# Substitutions in a minibinder for a DUF1653 protein

The target is a DUF1653 domain-containing protein from Lachnospiraceae.

Target sequence: MNRRKPGKGEVYRHFRGKLYRILHIAVWTENGGEMVVFRPNDDTNEEGKVYVSLLEQFLSPVDKEKYPDADQEYRFELVREDTQEKTKRPDRERAEGKSPEELILAFLDLKDNEERIEFLQKHRSEMSDRFLTAASESLEFVENAETMEERYAGLLRFLRTKVKYESRRLR

Starting binder: GKKFSVEIKGLKDDFYELNMFYDKDDDKIYQAAALMDNGKYTAAIIFEDDDDPTAYVEEKDGKAYLTIEVN

Computed backbone of the complex, before any changes:
Amino acid sequence: MNRRKPGKGEVYRHFRGKLYRILHIAVWTENGGEMVVFRPNDDTNEEGKVYVSLLEQFLSPVDKEKYPDADQEYRFELVREDTQEKTKRPDRERAEGKSPEELILAFLDLKDNEERIEFLQKHRSEMSDRFLTAASESLEFVENAETMEERYAGLLRFLRTKVKYESRRLR
Amino acid sequence: GKKFSVEIKGLKDDFYELNMFYDKDDDKIYQAAALMDNGKYTAAIIFEDDDDPTAYVEEKDGKAYLTIEVN
Repeated sequence: MNRRKPGKGEVYRHFRGKLYRILHIAVWTENGGEMVVFRPNDDTNEEGKVYVSLLEQFLSPVDKEKYPDADQEYRFELVREDTQEKTKRPDRERAEGKSPEELILAFLDLKDNEERIEFLQKHRSEMSDRFLTAASESLEFVENAETMEERYAGLLRFLRTKVKYESRRLR
Repeated sequence: GKKFSVEIKGLKDDFYELNMFYDKDDDKIYQAAALMDNGKYTAAIIFEDDDDPTAYVEEKDGKAYLTIEVN
């Protein structure tokens, strides 16, 4: 089955549990073959290492004869916020992302619109439709956008407009 | 550890050069790539599910070398 090429900035989970961030695709000088270029997706002591894998191999299934206990079908699987449960191969990891419920509660606890703007920017990679709906309802912000990106941008624009009318000078 | 090195020459941006190094003593092939990324040579390790050698770029006498270090 052909899977799509990894995109720059996407995070993939290797079946042994580590997360990797895609840097780009590189081309082999001899035959034009493509390799995925990626690095560990954390700020630990392996941050300096860069890895490559042939595109076909990056997209290939786990060898279940060699790794019969693997929890994944593919050697690398794209990480998305809505797929975060019990897939933890945890002997290592400190998941940095928060659940949507945790993010919603933290957002609702904020006291002013400048803090809300900073929160949205800090957690951009953790946005979800559920979060944006809850945030918009809490602010009585009505929107007709269809994509998460449009919803996020609209909410930011709304908040920035409110701050402007509040005549705050600082921050 | 053992080291293997090769000079990096003439890579274009977003291109890579694959290098294989044979270790006769262990009867094993090690692989690393040299990449050109934003005007700078970078060493990249061929990903293996259960091996993790170290690779890096060294400058010597005005030339760049891809070096792989094996434990």

Every structure here is a model, and every binding outcome is a prediction drawn from such models rather than a measurement.

1. The starting binder, our first incumbent, receives T42->I, and computed binding stays about level. On the binder's fourth strand, threonine only grazes target V50, and isoleucine does the same. A more hydrophobic side chain probably has too little surface to bury here. T42 stays.

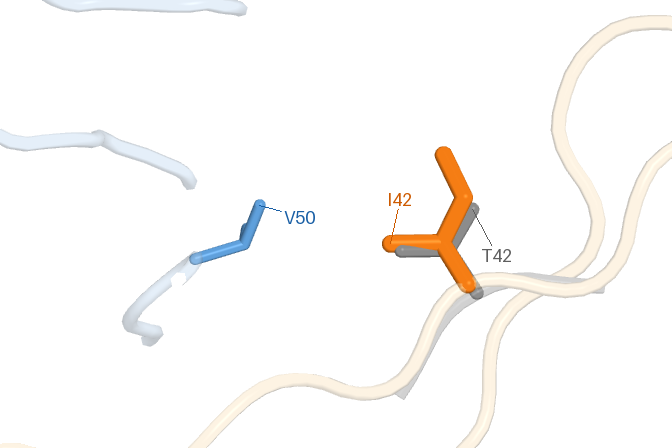
T42->I beside target V50, with the old side chain in gray, the new one in orange and the target in blue. The close-ups each come from a single predicted structure, whose polar contacts are dashed; a bond that most other predictions lack is treated as absent in the text.

2. With F47->E, computed binding goes down. In the loop after the binder's fourth strand, F47 nestles among target H14, Y20, F38, Y51 and F76, while its backbone hydrogen bonds to that of target V52. The mutant cannot be placed reliably, so its contacts are unknown. A charged carboxylate is presumably a poor replacement for a ring in this aromatic pocket, and F47 is kept.

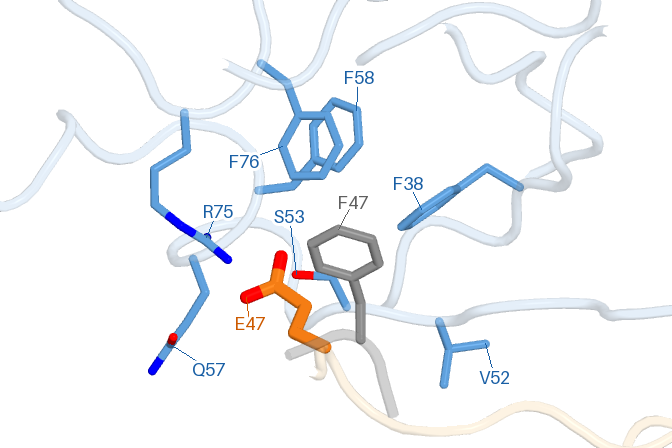
F47->E laid onto the incumbent's pose, with target residues including F38, V52, R75 and F76.

3. The Y16->Q mutant comes out behind in the prediction. Y16, on the binder's second strand, lies against target A26, V27, W28 and M35 and pairs its backbone with target V27 and T29. No dependable binding arrangement emerges for the mutant. Glutamine offers the same backbone groups, so the likely difficulty is its polar side chain on a nonpolar patch. The incumbent stands.

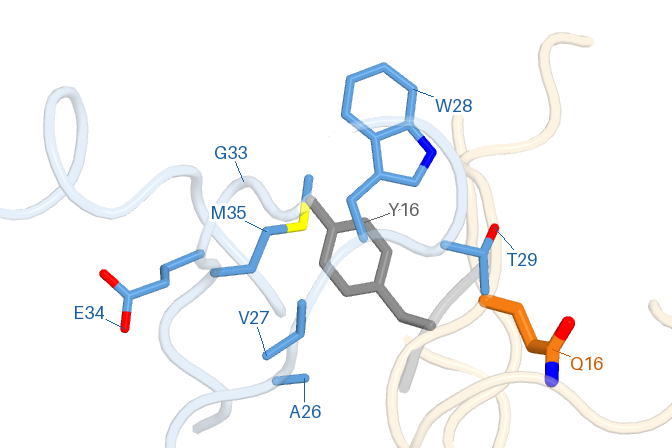
Y16->Q laid onto the incumbent's pose, near target A26, V27, W28, T29 and M35.

4. F15->Y makes no appreciable difference to predicted binding. Either ring at this site on the binder's second strand rests against target V27 and T29. The added hydroxyl finds no hydrogen bond partner on the target, and the substitution is not carried forward.

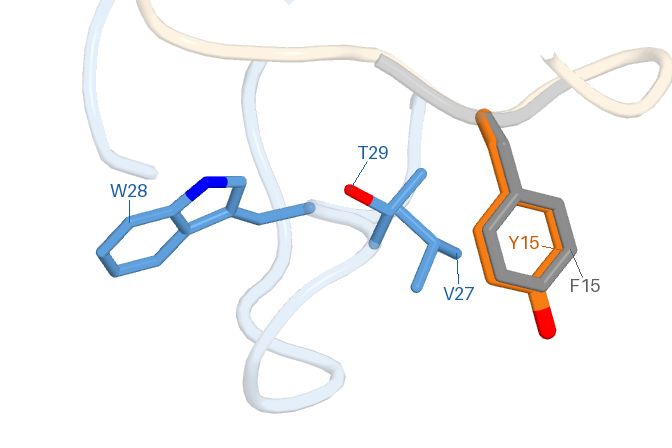
F15->Y with target V27, W28 and T29, the old binder laid onto the new pose.

5. For L35->V, the prediction is close to a tie. Leucine on the binder's third strand reaches target V37 and V52, whereas the shorter valine only brushes target H24, A26 and V52. The binder shifts, and its D52 and P53 form new contacts with target K49, including hydrogen bonds from their backbones. These may offset the looser packing. The binder keeps L35.

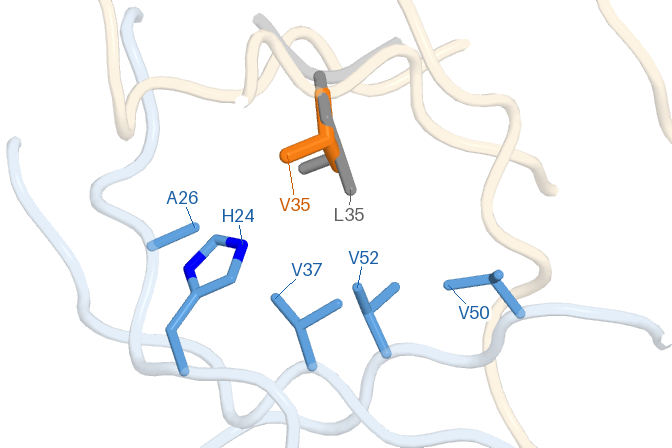
L35->V with target H24, A26, V37, V50 and V52.

6. D52->E brings a predicted loss. The binder's loop residue D52 forms a salt bridge with target K49, and both touches and hydrogen bonds to target Y51. Glutamate preserves the charge, yet the mutant's position on the target is uncertain. This suggests that reach matters: an extra methylene may carry the carboxylate past the spot where it can serve both partners. D52 is retained.

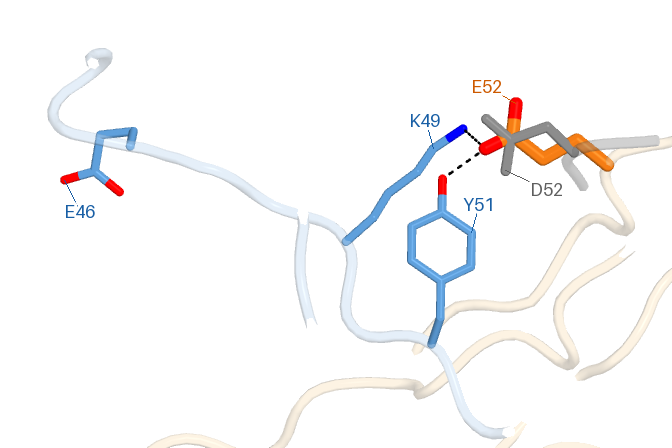
D52->E with target E46, K49 and Y51.

7. After I45->A, computed binding is essentially unchanged. Isoleucine on the binder's fourth strand leans on target K49 and Y51. Alanine keeps the Y51 contact, though the pose moves and binder D52 no longer rests against that ring. The backbone hydrogen bonds to target V50 and V52 survive, so strand pairing appears more important here than side-chain bulk. I45 stays.

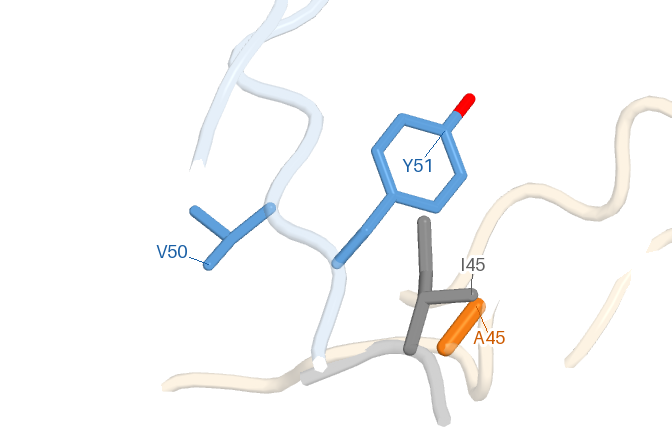
I45->A with target V50 and Y51, the old binder laid onto the new pose.

8. With Y16->I, computed binding goes up. Isoleucine keeps the backbone bonds to target V27 and T29 and the packing against target A26 and M35, but exchanges side-chain contact with V27 and W28 for target V52. As the binder resettles, its L18 meets target M35 and its D52 engages target K49 more fully. A compact, beta-branched hydrophobic residue suits a strand and may let the surfaces fit more closely. This mutant becomes the incumbent.

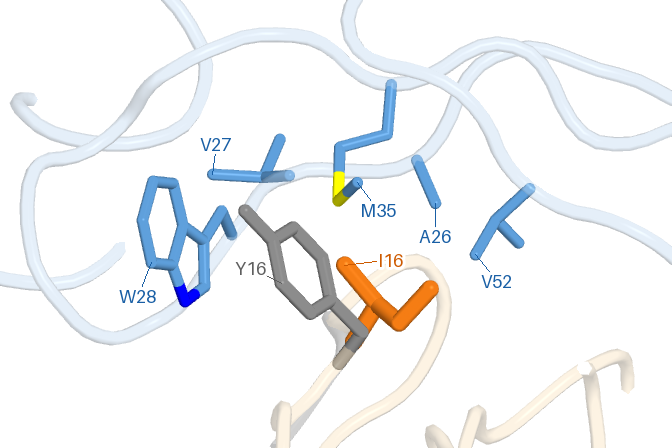
Y16->I with target A26, V27, W28, M35 and V52, the old binder laid onto the new pose.

9. The K12->D mutant is expected to bind about as well as the incumbent. In the current pose, the binder's loop residue K12 lies against target E118 and forms a salt bridge with it. Aspartate has no lasting target contact. The bridge therefore seems to contribute little, as is common for ion pairs exposed to water. K12 remains.

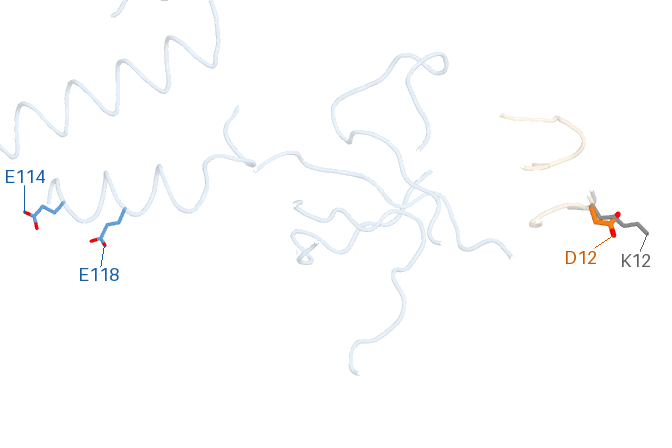
K12->D with target E114 and E118.

10. F15->V leaves the prediction roughly where it is. Binder F15 now touches target V27, T29 and Q121, and valine retains only T29. A salt bridge between binder D50 and target R16 also disappears. The contacts do not explain why these losses cost so little. The incumbent is unchanged.

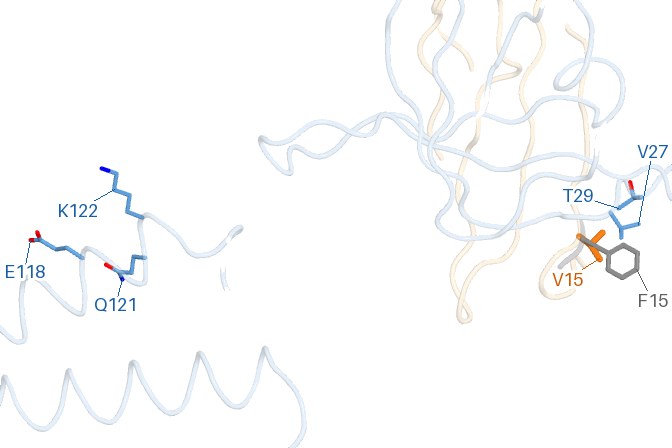
F15->V with target V27, T29, E118, Q121 and K122.

11. Together, K12->H and D49->L produce a large predicted loss. Binder K12 pairs with target E118, while the binder's loop residue D49 hydrogen bonds to target H14, forms a salt bridge with target R75 and sits against target H14, F15 and Y67. The double mutant has no trustworthy docked position. Since position 12 tolerates aspartate, suspicion falls on leucine's inability to replace the polar bonds of D49, but neither substitution is tested alone. Both are discarded.

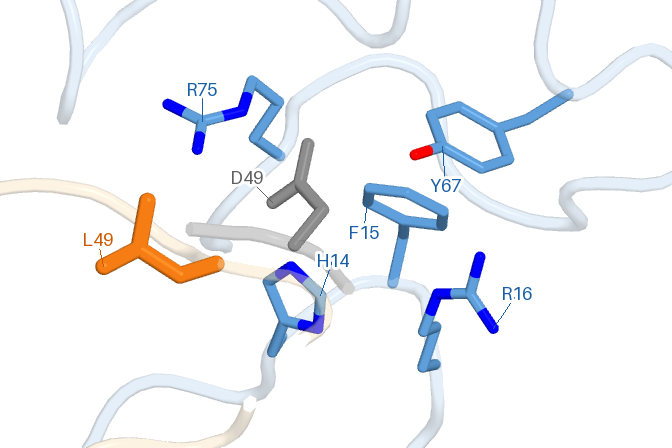
D49->L laid onto the incumbent's pose, with target H14, F15, R16, Y67 and R75.

12. A44->V comes out about even in the prediction. Alanine on the binder's fourth strand already touches target V50 and V52, and valine meets the same pair. There seems to be room for the added methyl groups, but they reach no new partner. A44 is kept.

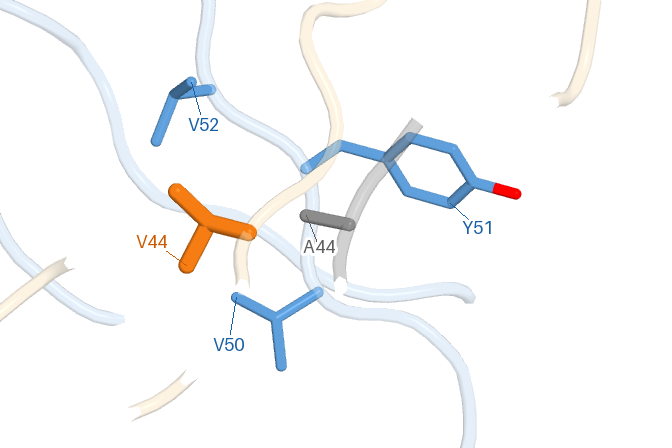
A44->V with target V50, Y51 and V52.

13. With F15->L, computed binding holds roughly steady. The pose shifts, and leucine stays against target V27 and T29 while losing target Q121. Together with the tyrosine and valine mutants, this suggests that binder position 15 needs neither a ring nor an exact size. The binder retains F15.

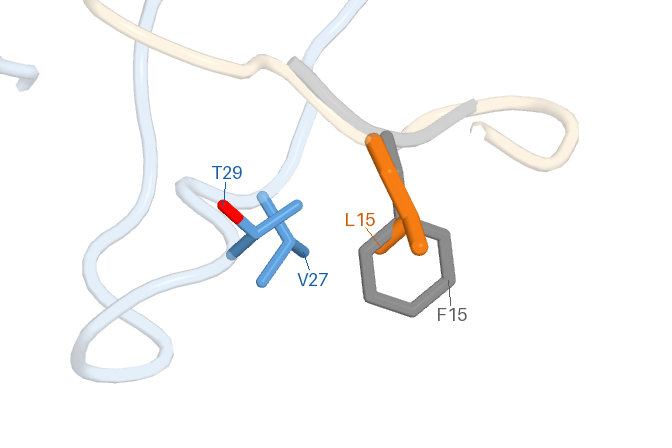
F15->L with target V27 and T29, the old binder laid onto the new pose.

14. The mutant combining I16->V and D23->S is expected to be a stronger binder. Both sites lie on the binder's second strand. Valine gives up target V52, preserves the packing with target A26 and M35 and the pairing with target V27 and T29, and adds a hydrogen bond from its backbone to T29. Neither residue at binder position 23 contacts the target consistently. The visible changes are thus at position 16, but the predicted gain cannot be assigned to either substitution alone. Both pass into the new incumbent.

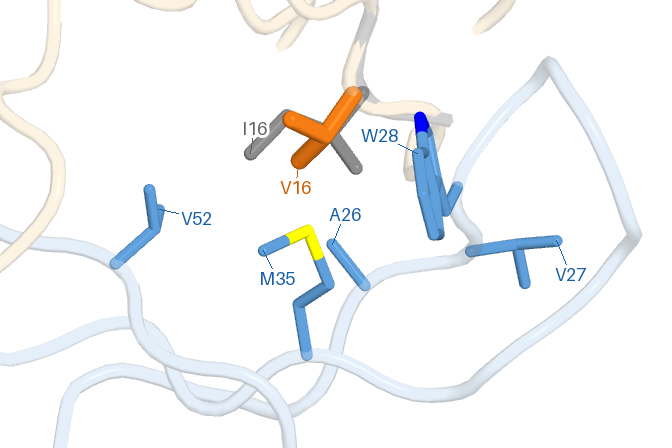
I16->V with target A26, V27, W28, M35 and V52.

15. A43->L sends computed binding down. On the binder's fourth strand, both residues make only glancing contact with target V50. However, the pose moves, and packing is lost between binder L18 and target M35, binder A44 and target V50, and binder D52 and target K49. The added bulk may unsettle the binder's seating without supplying a useful contact of its own. A43 stays.

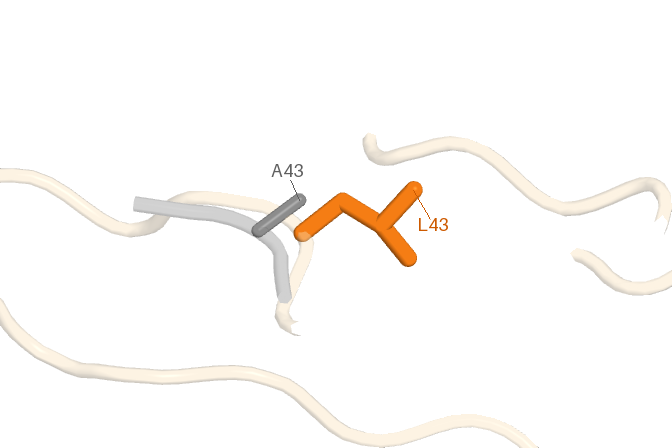
A43->L, with no target residue near enough to be drawn.

16. I46->Y produces a large predicted gain. In the incumbent, this isoleucine on the fourth strand only skims target V52. Tyrosine spreads across target M35, V52, S53 and L54, and hydrogen bonds to the target's L54 backbone and to its Q57. Binder A44 also gains contact with target Y51. The ring apparently covers surface that isoleucine cannot reach while delivering a hydroxyl to polar partners. This mutant takes over as the incumbent.

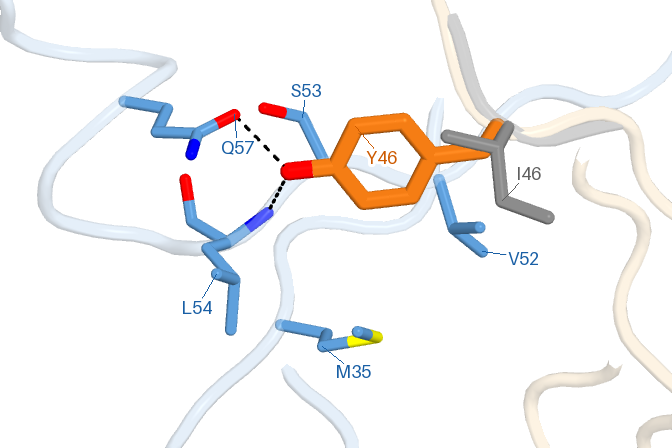
I46->Y with target M35, V52, S53, L54 and Q57.

17. The E17->F mutant is expected to be a weaker binder. Glutamate on the binder's second strand has only marginal contact with target T29, and phenylalanine adds nothing to it. Meanwhile, binder V16 loses its packing with target A26, as does binder I45 with target K49. The ring's cost therefore looks indirect, and E17 is kept.

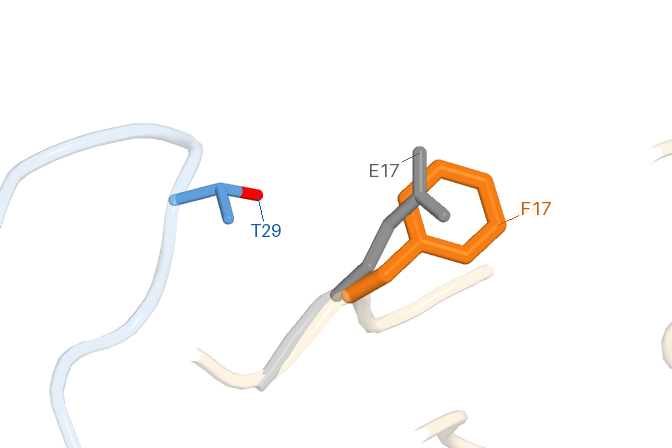
E17->F with target T29, the old binder laid onto the new pose.

18. Y46->T falls behind in the prediction. Threonine scarcely reaches target V52 and loses tyrosine's packing with target M35, S53 and L54, along with the hydrogen bonds to L54 and Q57. The pose shifts, separating binder A44 from target Y51 and breaking the hydrogen bond from binder D50 to target Y67. A hydroxyl appears insufficient without the ring's length and surface. Y46 remains.

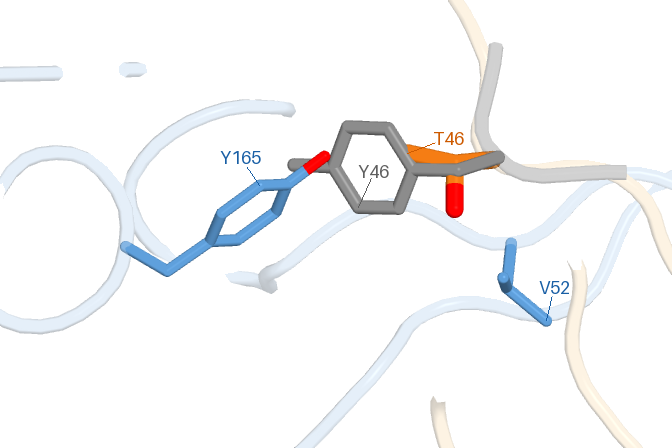
Y46->T with target V52 and Y165, the old binder laid onto the new pose.

The best design overall is mutant 16, which carries Y16->V, D23->S and I46->Y relative to the start. It is predicted to bind far more strongly than the starting binder, and its interface is modelled with confidence.

Final binder: GKKFSVEIKGLKDDFVELNMFYSKDDDKIYQAAALMDNGKYTAAIYFEDDDDPTAYVEEKDGKAYLTIEVN

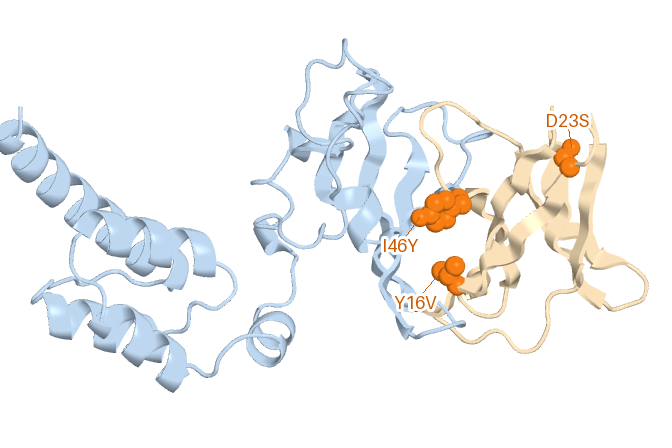
The final complex, with the target in pale blue, the binder in pale orange and the side chains that differ from the start as orange spheres.

The predictions favor a binder that pairs backbones with this target in two places: binder D14 and V16 with target V27 and T29, and binder I45 and F47 with target V50 and V52. On that framework, binder position 16 does best with a compact, beta-branched hydrophobic residue facing target A26 and M35. Binder position 46 does best with tyrosine, which combines broad packing with hydrogen bonds to target L54 and Q57.

In the binder's following loop, the predictions favor phenylalanine at 47 for the target's aromatic pocket and the short carboxylate of aspartate at 52 for target K49 and Y51. Aspartate at 49, facing target H14 and R75, probably matters too, though that evidence comes from a double mutant.

Binder positions 12, 15, 35, 42, 44 and 45 accept the substitutions tried with little predicted effect. The changes to avoid are glutamine at 16, a charge at 47, a longer acid at 52, a short side chain at 46, and hydrophobic bulk at 17 or 43, where the models show no new contact and a poorer fit elsewhere.